# Building a minibinder around a Cys-Pro-Phe-Cys motif

A phenylalanine within a Cys-Pro-Phe-Cys motif was the landmark of this site. It belonged to a GST N-terminal domain-containing protein from Gammaproteobacteria, whose sequence here may represent just one domain. The binder was a helical miniprotein of 90 residues.

Target: MLHWLTSLISKPLRRDPARQRQVDQETSRLALYQFPLCPFCIKVNRVIRKLNLKIEQRNAASDPNWADELQQLGGKLQTPCLKIEQKDGDRWLYESDDIIRYLRQRFATSRDLSKDHIA

Starting binder: DDDEEDAEEDAEILREVEDFLKKHRKNYEDSDEFFFPNYKFWKKVLKRIKKRKNKKSKKKLLKKIWKILRKFMGDDVADDFVRQIAKALA

Backbone model:
Amino acid sequence: MLHWLTSLISKPLRRDPARQRQVDQETSRLALYQFPLCPFCIKVNRVIRKLNLKIEQRNAASDPNWADELQQLGGKLQTPCLKIEQKDGDRWLYESDDIIRYLRQRFATSRDLSKDHIA
Amino acid sequence: DDDEEDAEEDAEILREVEDFLKKHRKNYEDSDEFFFPNYKFWKKVLKRIKKRKNKKSKKKLLKKIWKILRKFMGDDVADDFVRQIAKALA
């Protein structure tokens, strides 16, 4: 076991259970198109883990269906890309920094960061 | 004997990793337009590490790779990148 590697893991955000259930319902409408060992994808997934989000991972390197969908519907075969399901149609959000800003704006609110609900 | 052969391969791998990251440095700084499936490059690196019989030698190499990665992608991303590599080697 690589002990020094395990000490580098930061702990995810903890929310009150009702807020976490709402977050999980909302993130069920998100999917991250990604390649393994892509630094930008790793950057996004680190934020996903830190914010304690459950987001479906779609490996566009191993599944040609995800690659085709990303190219045809997203518009370019580039990762990371966050697919956001909406009533009016899907939004395809590219660029790791923009994805991170979106996730933080939506899931790192004052309610999410409050210590008042520590169980 | 085996240790010297590992050290020579380590030097080659580390050179290849640094050259790869230098070649793609602009992509890391400007945008996520880094599409080229770099997983094939890292897959080859993983294969070379997996072939090693000496577990201590694998950990040593991973630490050296981690030091290079920090130069190009920052501490947090490099940590998670190497963690993914370590999981794949287990």

Nothing was measured experimentally; all structures and binding effects were computational predictions.

At the start, the binder's Tyr28 and Asp32 lay against that phenylalanine, target Phe40. Binder helix 4 ran past target Leu37, Ile42 and Arg46, while helix 3 met the target's N-terminal tail. Each design carried replacements in the binder and was compared with the parent, the best design up to that point.

## The first helix 4 contacts and the aromatic side chains

p.Glu33Asn + p.Lys59Ile + p.Asp80Phe versus the parent: predicted to be weaker. Binder Glu33 and Lys59 had only grazed the target, but Asp80 had packed against target Ile42 and formed a salt bridge with Arg46. Phenylalanine cannot supply that charge, a plausible cause, although the replacements were not separated. No reliable pose emerged, and the parent stayed.

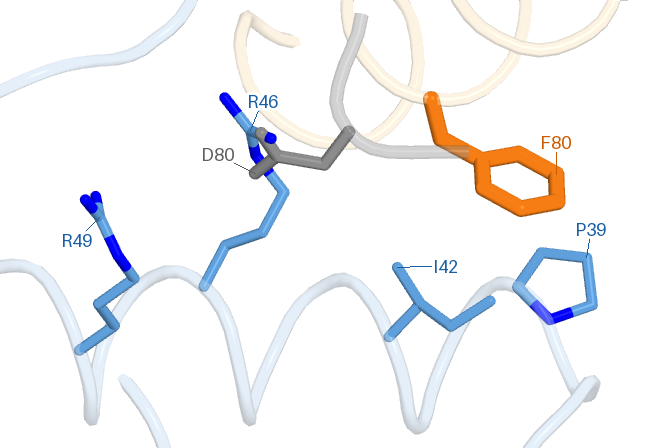
The p.Asp80Phe replacement near target Ile42 and Arg46, with the old side chain gray, the new one orange and target residues blue. Here and below, any dashes link polar atoms that lie close in one sampled model; the description keeps to bonds found in a majority of the models.

With p.Phe34Val + p.Tyr39Arg + p.Lys55Ala, the binder was predicted to hold the target more loosely. Binder Tyr39 had rested on target Ala61, Phe34 had brushed target Pro39 and Phe40, and Lys55 had made no lasting contact. Removing both aromatic rings may have cost packing surface, but the variant could not be placed with confidence, and it was dropped.

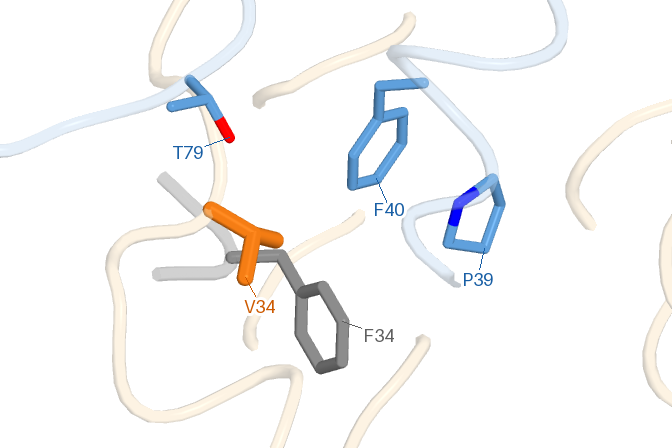
The p.Phe34Val replacement beside target Pro39, Phe40 and Thr79.

The interaction made by the p.Trp66Leu variant was predicted to lose strength against the parent. Binder Trp66, in helix 3, had packed on Trp4 in the target's tail. Leucine is also hydrophobic but lacks the broad, flat indole face, which suggested that size and shape mattered here. The variant gave no dependable pose, and the tryptophan was kept.

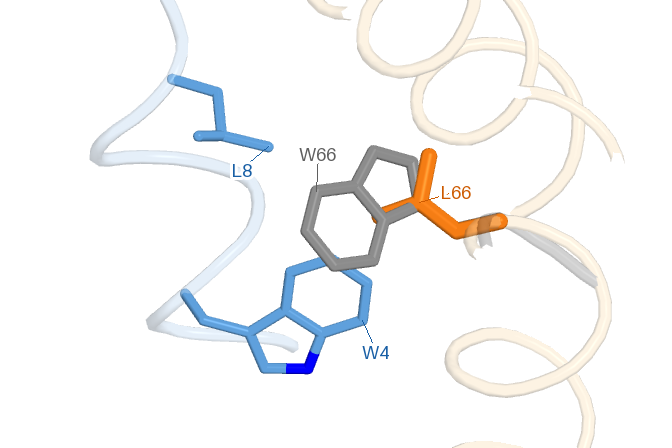
The p.Trp66Leu variant laid onto the parent's pose, with target Trp4 and Leu8.

The computed outcome of p.Glu33His + p.Trp42Phe + p.Leu62Val was a loss of binding. Of these binder residues, only Trp42 had been well engaged, against target Leu37; Glu33 had skimmed target Gln78, and Leu62 had no steady partner. Shrinking the tryptophan and leucine could have loosened the interface or the binder's own core. The pose was too uncertain to tell, and the parent stood.

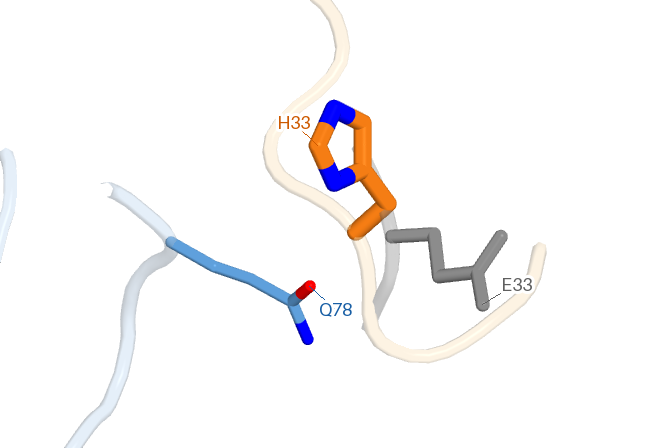
The p.Glu33His replacement next to target Gln78.

The p.Asn27Glu + p.Tyr28Leu + p.Glu33Met variant was compared with the parent, and its predicted binding was judged worse. Binder Tyr28 had covered target Pro39 and Phe40, whereas Asn27 and Glu33 had been marginal. Aromatic rings pack well against both proline and phenylalanine, making the lost tyrosine a reasonable suspect. With no trustworthy pose to test that idea, the cause stayed open, and the design was set aside.

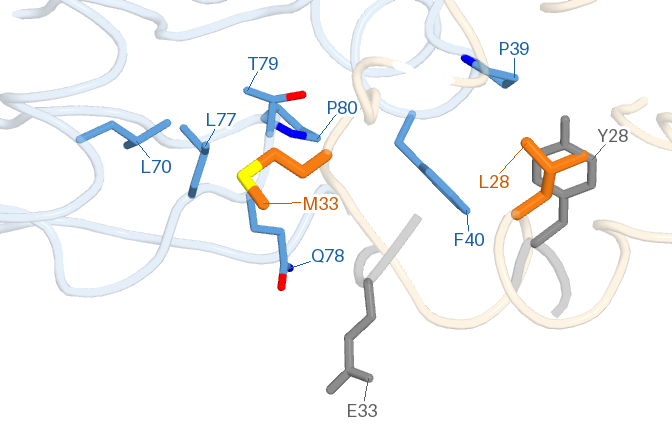
The variant carrying p.Glu33Met and p.Tyr28Leu laid onto the parent's pose, near target Pro39, Phe40 and Gln78.

## The target's tail and the flanks of the site

Introduced into this binder, p.Asp79Gln was a large predicted improvement. Binder Asp79 had lain against target Leu8. Gln79 instead packed on target Leu5 and Thr6, hydrogen bonding to both the backbone and side chain of Thr6. Binder Leu62 also gained target Trp4, and Trp66 gained Leu5. A longer, neutral side chain that can donate hydrogen bonds probably suited this largely hydrophobic tail better than a short acid. This design became the parent.

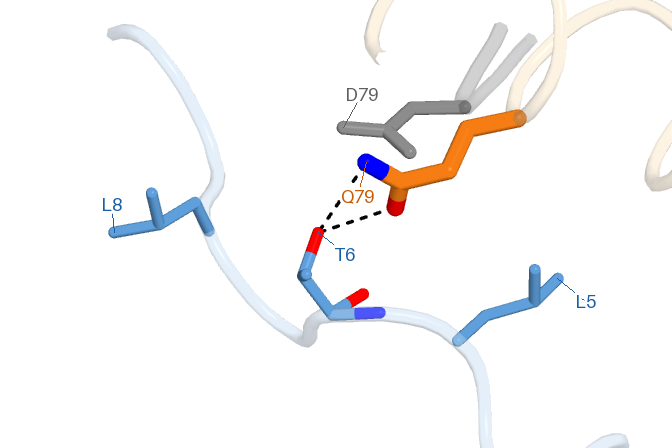
The p.Asp79Gln replacement with target Leu5, Thr6 and Leu8.

Against the new parent, p.Tyr28Asn + p.Tyr39Gln + p.Leu62Phe came out weaker in the prediction. Binder Asn28 scarcely reached target Phe40. Gln39 kept target Phe35 and hydrogen bonded to the Pro36 backbone, but gave up the tyrosine's packing on Pro36 and Ala61. Binder Phe62 held target Leu2 but not Trp4, while Trp66 and Gln79 both lost target Leu5. Packing thinned in several places, so no single replacement could be blamed, and none was kept.

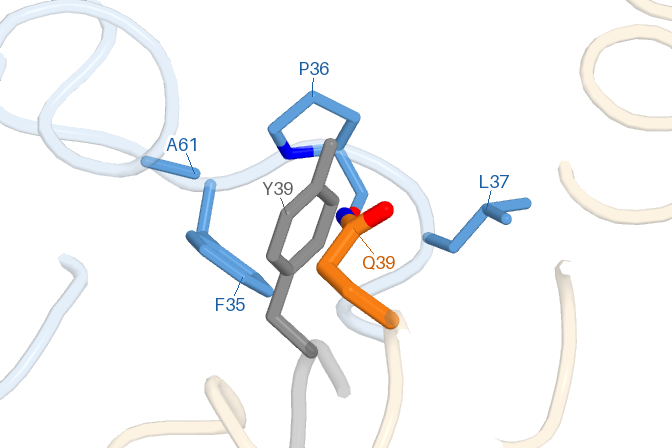
The p.Tyr39Gln replacement among target Phe35, Pro36, Leu37 and Ala61.

As for p.Asp76Trp, it was predicted to bind the target far more loosely. Binder Asp76 had shared target Arg46 with Asp80, each forming a salt bridge. Tryptophan can stack on arginine, but here its bulk apparently made a poor substitute for a negative charge. No convincing pose was found, and the parent remained.

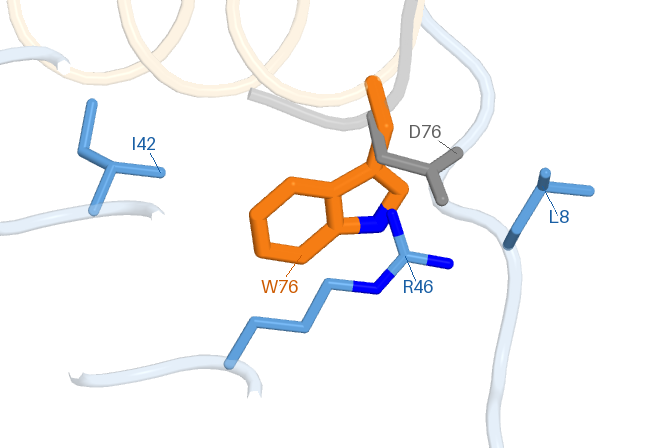
The p.Asp76Trp replacement near target Leu8, Ile42 and Arg46.

The interaction made by the p.Glu29His + p.Asp76Glu + p.Ala88Met variant gained predicted strength over the parent. Binder Glu76 preserved the salt bridge to target Arg46, and Met88 reached target Pro36 and Leu37, where alanine had made no steady contact. Position 29 stayed off the interface. Binder Phe34 gained target Phe40, and Gln84 traded target Ile42 for Pro36, though Gln79 lost packing on target Thr6. The added hydrophobic cover may have helped, but credit could not be divided. All three replacements were carried forward.

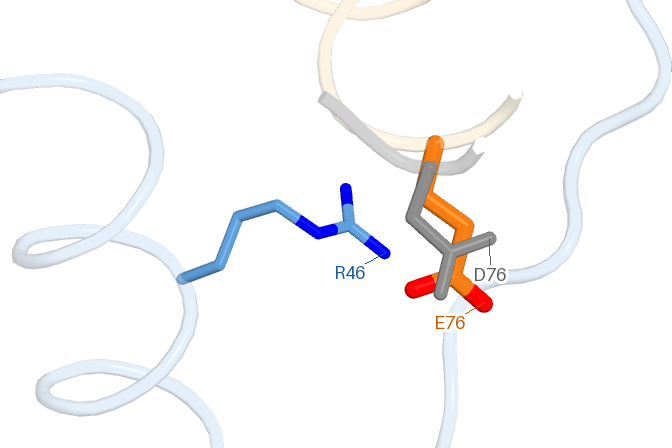
The p.Asp76Glu replacement facing target Arg46.

## The binder's loop and helix 2

The predicted outcome of p.Phe34Arg + p.Lys59Ile + p.Met73Leu was a loss of binding. In this parent, binder Phe34 nestled against target Phe35, Leu37, Cys38, Pro39 and Phe40, with a backbone-to-backbone hydrogen bond to Thr79. Arg34 merely grazed target Leu77 and Gln78. Binder Ile59 exchanged target Met1, including a backbone hydrogen bond, for Leu2, and Leu73 retained target Pro39. Losing the ring from a nonpolar hollow seemed the likeliest cause, though it was not isolated. The parent was retained.

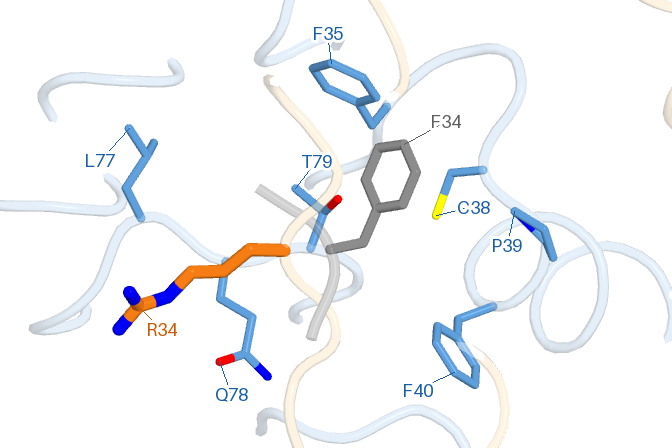
The p.Phe34Arg replacement with target Phe35, Cys38, Pro39, Phe40, Leu77, Gln78 and Thr79.

The p.Phe35Leu variant was set against the parent, and its predicted binding was judged better. Binder Phe35 had packed on target Leu77 and Gln78; Leu35 touched only Gln78. The contacts therefore did not explain the gain, although a smaller side chain may have let the loop settle more comfortably. This design became the parent.

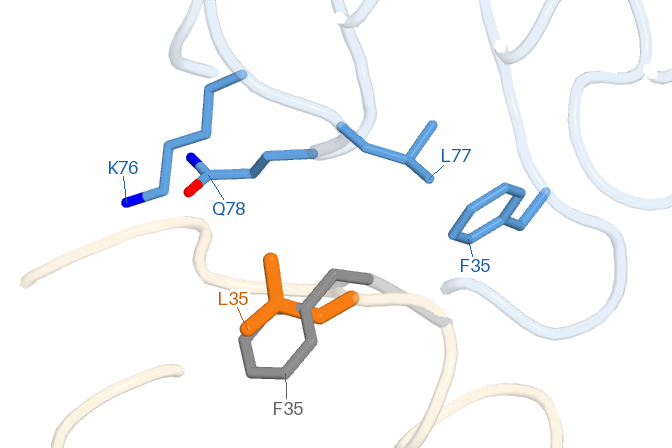
The p.Phe35Leu replacement near target Lys76, Leu77 and Gln78.

Introduced into this binder, p.Leu46His was a predicted setback. Binder Leu46 had only just reached target Leu37, and histidine made no stable contact. The larger changes lay elsewhere: binder Tyr28 lost target Pro39 and Phe40, and Asp32 lost target Pro80. The leucine may have supported the packing that positioned those residues, a job less suited to a polar ring. It was kept.

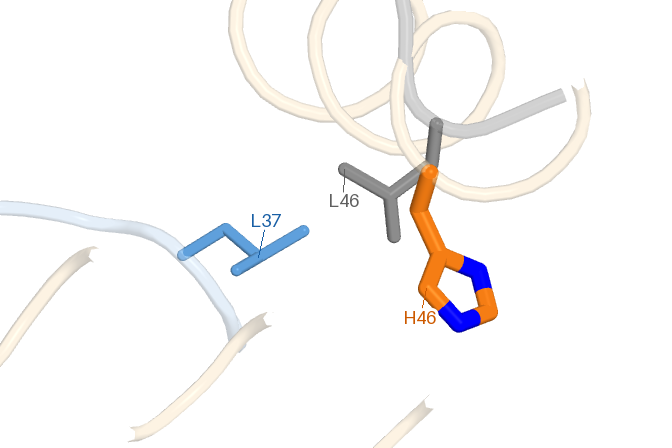
The p.Leu46His replacement beside target Leu37.

For p.Tyr39Lys versus the parent, the prediction was weaker binding. Binder Tyr39 had packed on target Phe35, Pro36 and Ala61, whereas lysine offered only a hydrogen bond to the Ala61 backbone. The loop suffered too: binder Phe34 lost target Leu37 and its bond to Thr79, and Leu35 lost target Gln78, which Glu33 picked up. Together with the earlier arginine and glutamine designs, this suggested that a flexible polar chain could not stand in for the ring. Tyrosine stayed.

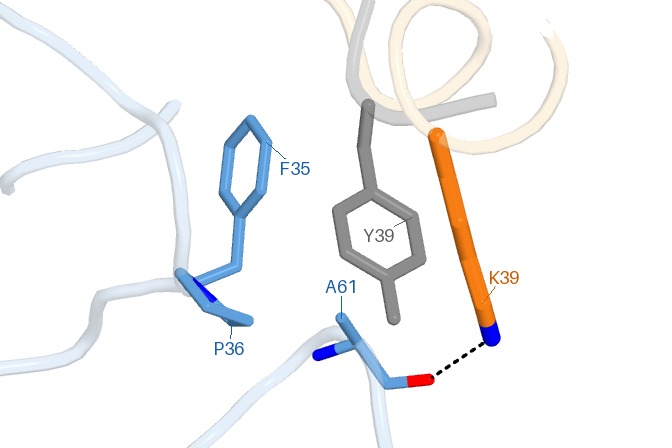
The p.Tyr39Lys replacement with target Phe35, Pro36 and Ala61.

## The rim and the hydrophobic center

With p.Lys59Glu, the binder was predicted to hold the target about as well as the parent did. Binder Lys59 had touched target Leu2, while Glu59 touched Met1. Binder Gln79 also picked up target Leu8, and Ala86 reached Leu2. Tolerance of a charge reversal suggested an exposed rim position where the sign of the charge mattered little. The replacement was not carried forward.

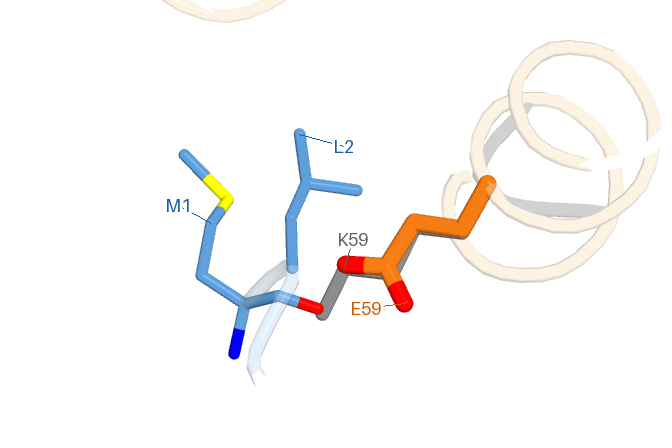
The p.Lys59Glu replacement near target Met1 and Leu2.

The interaction made by the p.Met88Phe variant lost much of its predicted strength. Binder Met88 had lain across target Pro36 and Leu37, but phenylalanine found no steady contact. Binder Tyr28, Asp80 and Gln84 also lost packing on target Pro39, Arg46 and Pro36, respectively. Flexible methionine could probably follow a surface that a rigid ring could not, so it was retained.

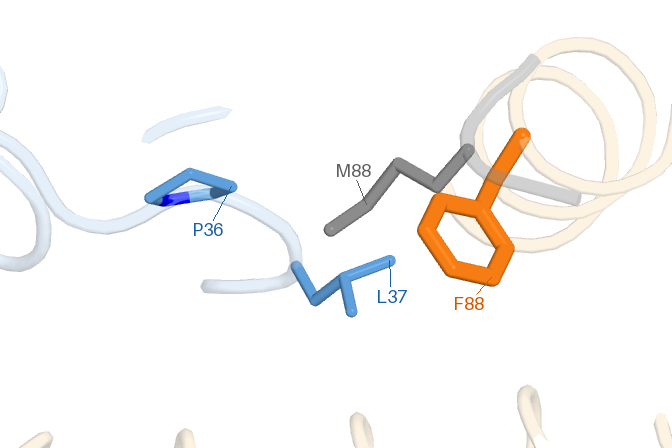
The p.Met88Phe replacement beside target Pro36 and Leu37.

The computed outcome of p.Val77Leu was a large loss of binding. Binder Val77 had fitted against target Pro39 and Ile42; leucine kept Pro39 but met Lys43 in place of Ile42. Binder Gln84 shifted onto target Ile42, losing Pro36 and its hydrogen bond to the Leu37 backbone. One extra carbon and different branching seemed enough to displace helix 4 from a snug fit. Valine was kept.

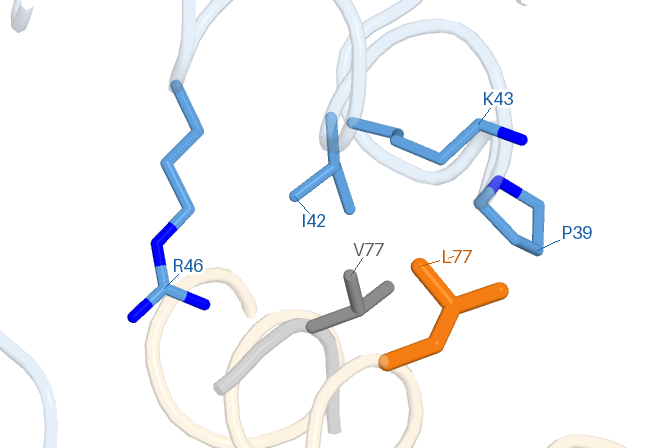
The p.Val77Leu replacement among target Pro39, Ile42, Lys43 and Arg46.

The p.Asp32Phe + p.Phe34Asn + p.Lys59Leu variant was weighed against the parent, and its predicted binding was judged worse. Binder Asp32, despite lying near the like-charged target Glu95, had hydrogen bonded to target Ser96 and, through its own backbone, to Gln78 and Glu95. Phe32 instead took over most of the hollow that binder Phe34 had filled, including the backbone bond to target Thr79, while Asn34 disengaged. Binder Leu59 only brushed target Trp4, which Leu62 lost, and Tyr28 lost target Phe40. The loop apparently slid to keep a ring in the hollow, sacrificing its polar network. The parent stood.

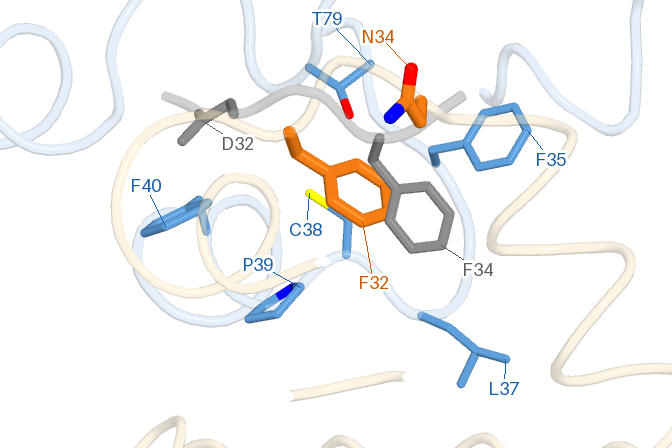
The p.Asp32Phe and p.Phe34Asn replacements, with the old binder laid onto the new pose near target Phe35, Cys38, Pro39, Phe40 and Thr79.

## What this target wanted from a binder

The best design overall carried p.Glu29His + p.Phe35Leu + p.Asp76Glu + p.Asp79Gln + p.Ala88Met. It was predicted to bind far better than the starting binder, with a confidently modelled interface.

Final binder: DDDEEDAEEDAEILREVEDFLKKHRKNYHDSDEFLFPNYKFWKKVLKRIKKRKNKKSKKKLLKKIWKILRKFMGDEVAQDFVRQIAKMLA

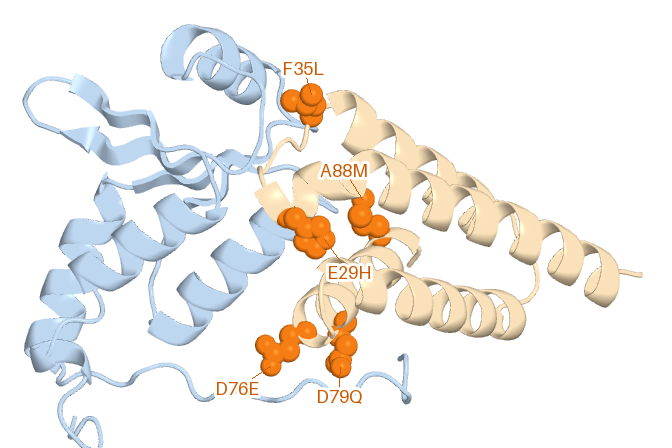
The final complex, with the target pale blue, the binder pale orange and side chains that differ from the start shown as orange spheres.

The predictions favored aromatic cover over the target's nonpolar stretch from Phe35 to Phe40, supplied by binder Tyr28, Phe34, Tyr39 and Trp42. Only Tyr39 was tested alone. Nearby, they favored carefully sized aliphatic residues in the binder: compact Val77 against target Pro39 and Ile42, flexible Met88 over target Pro36 and Leu37, leucine over phenylalanine at 35, and a supporting Leu46.

Target Arg46 was best met by acids at binder positions 76 and 80, and target Ser96 by binder Asp32, though the evidence for 80 and 32 came from combined replacements. The target's tail favored binder Trp66 against its Trp4 and neutral, hydrogen-bonding Gln79 beside its Leu5 and Thr6. Binder position 59 tolerated either charge.

The predictions argued against removing the acids facing target Arg46, trading interface rings for smaller or polar side chains, and adding bulk at binder positions 77 and 88, where even a hydrophobic replacement was expected to weaken binding sharply.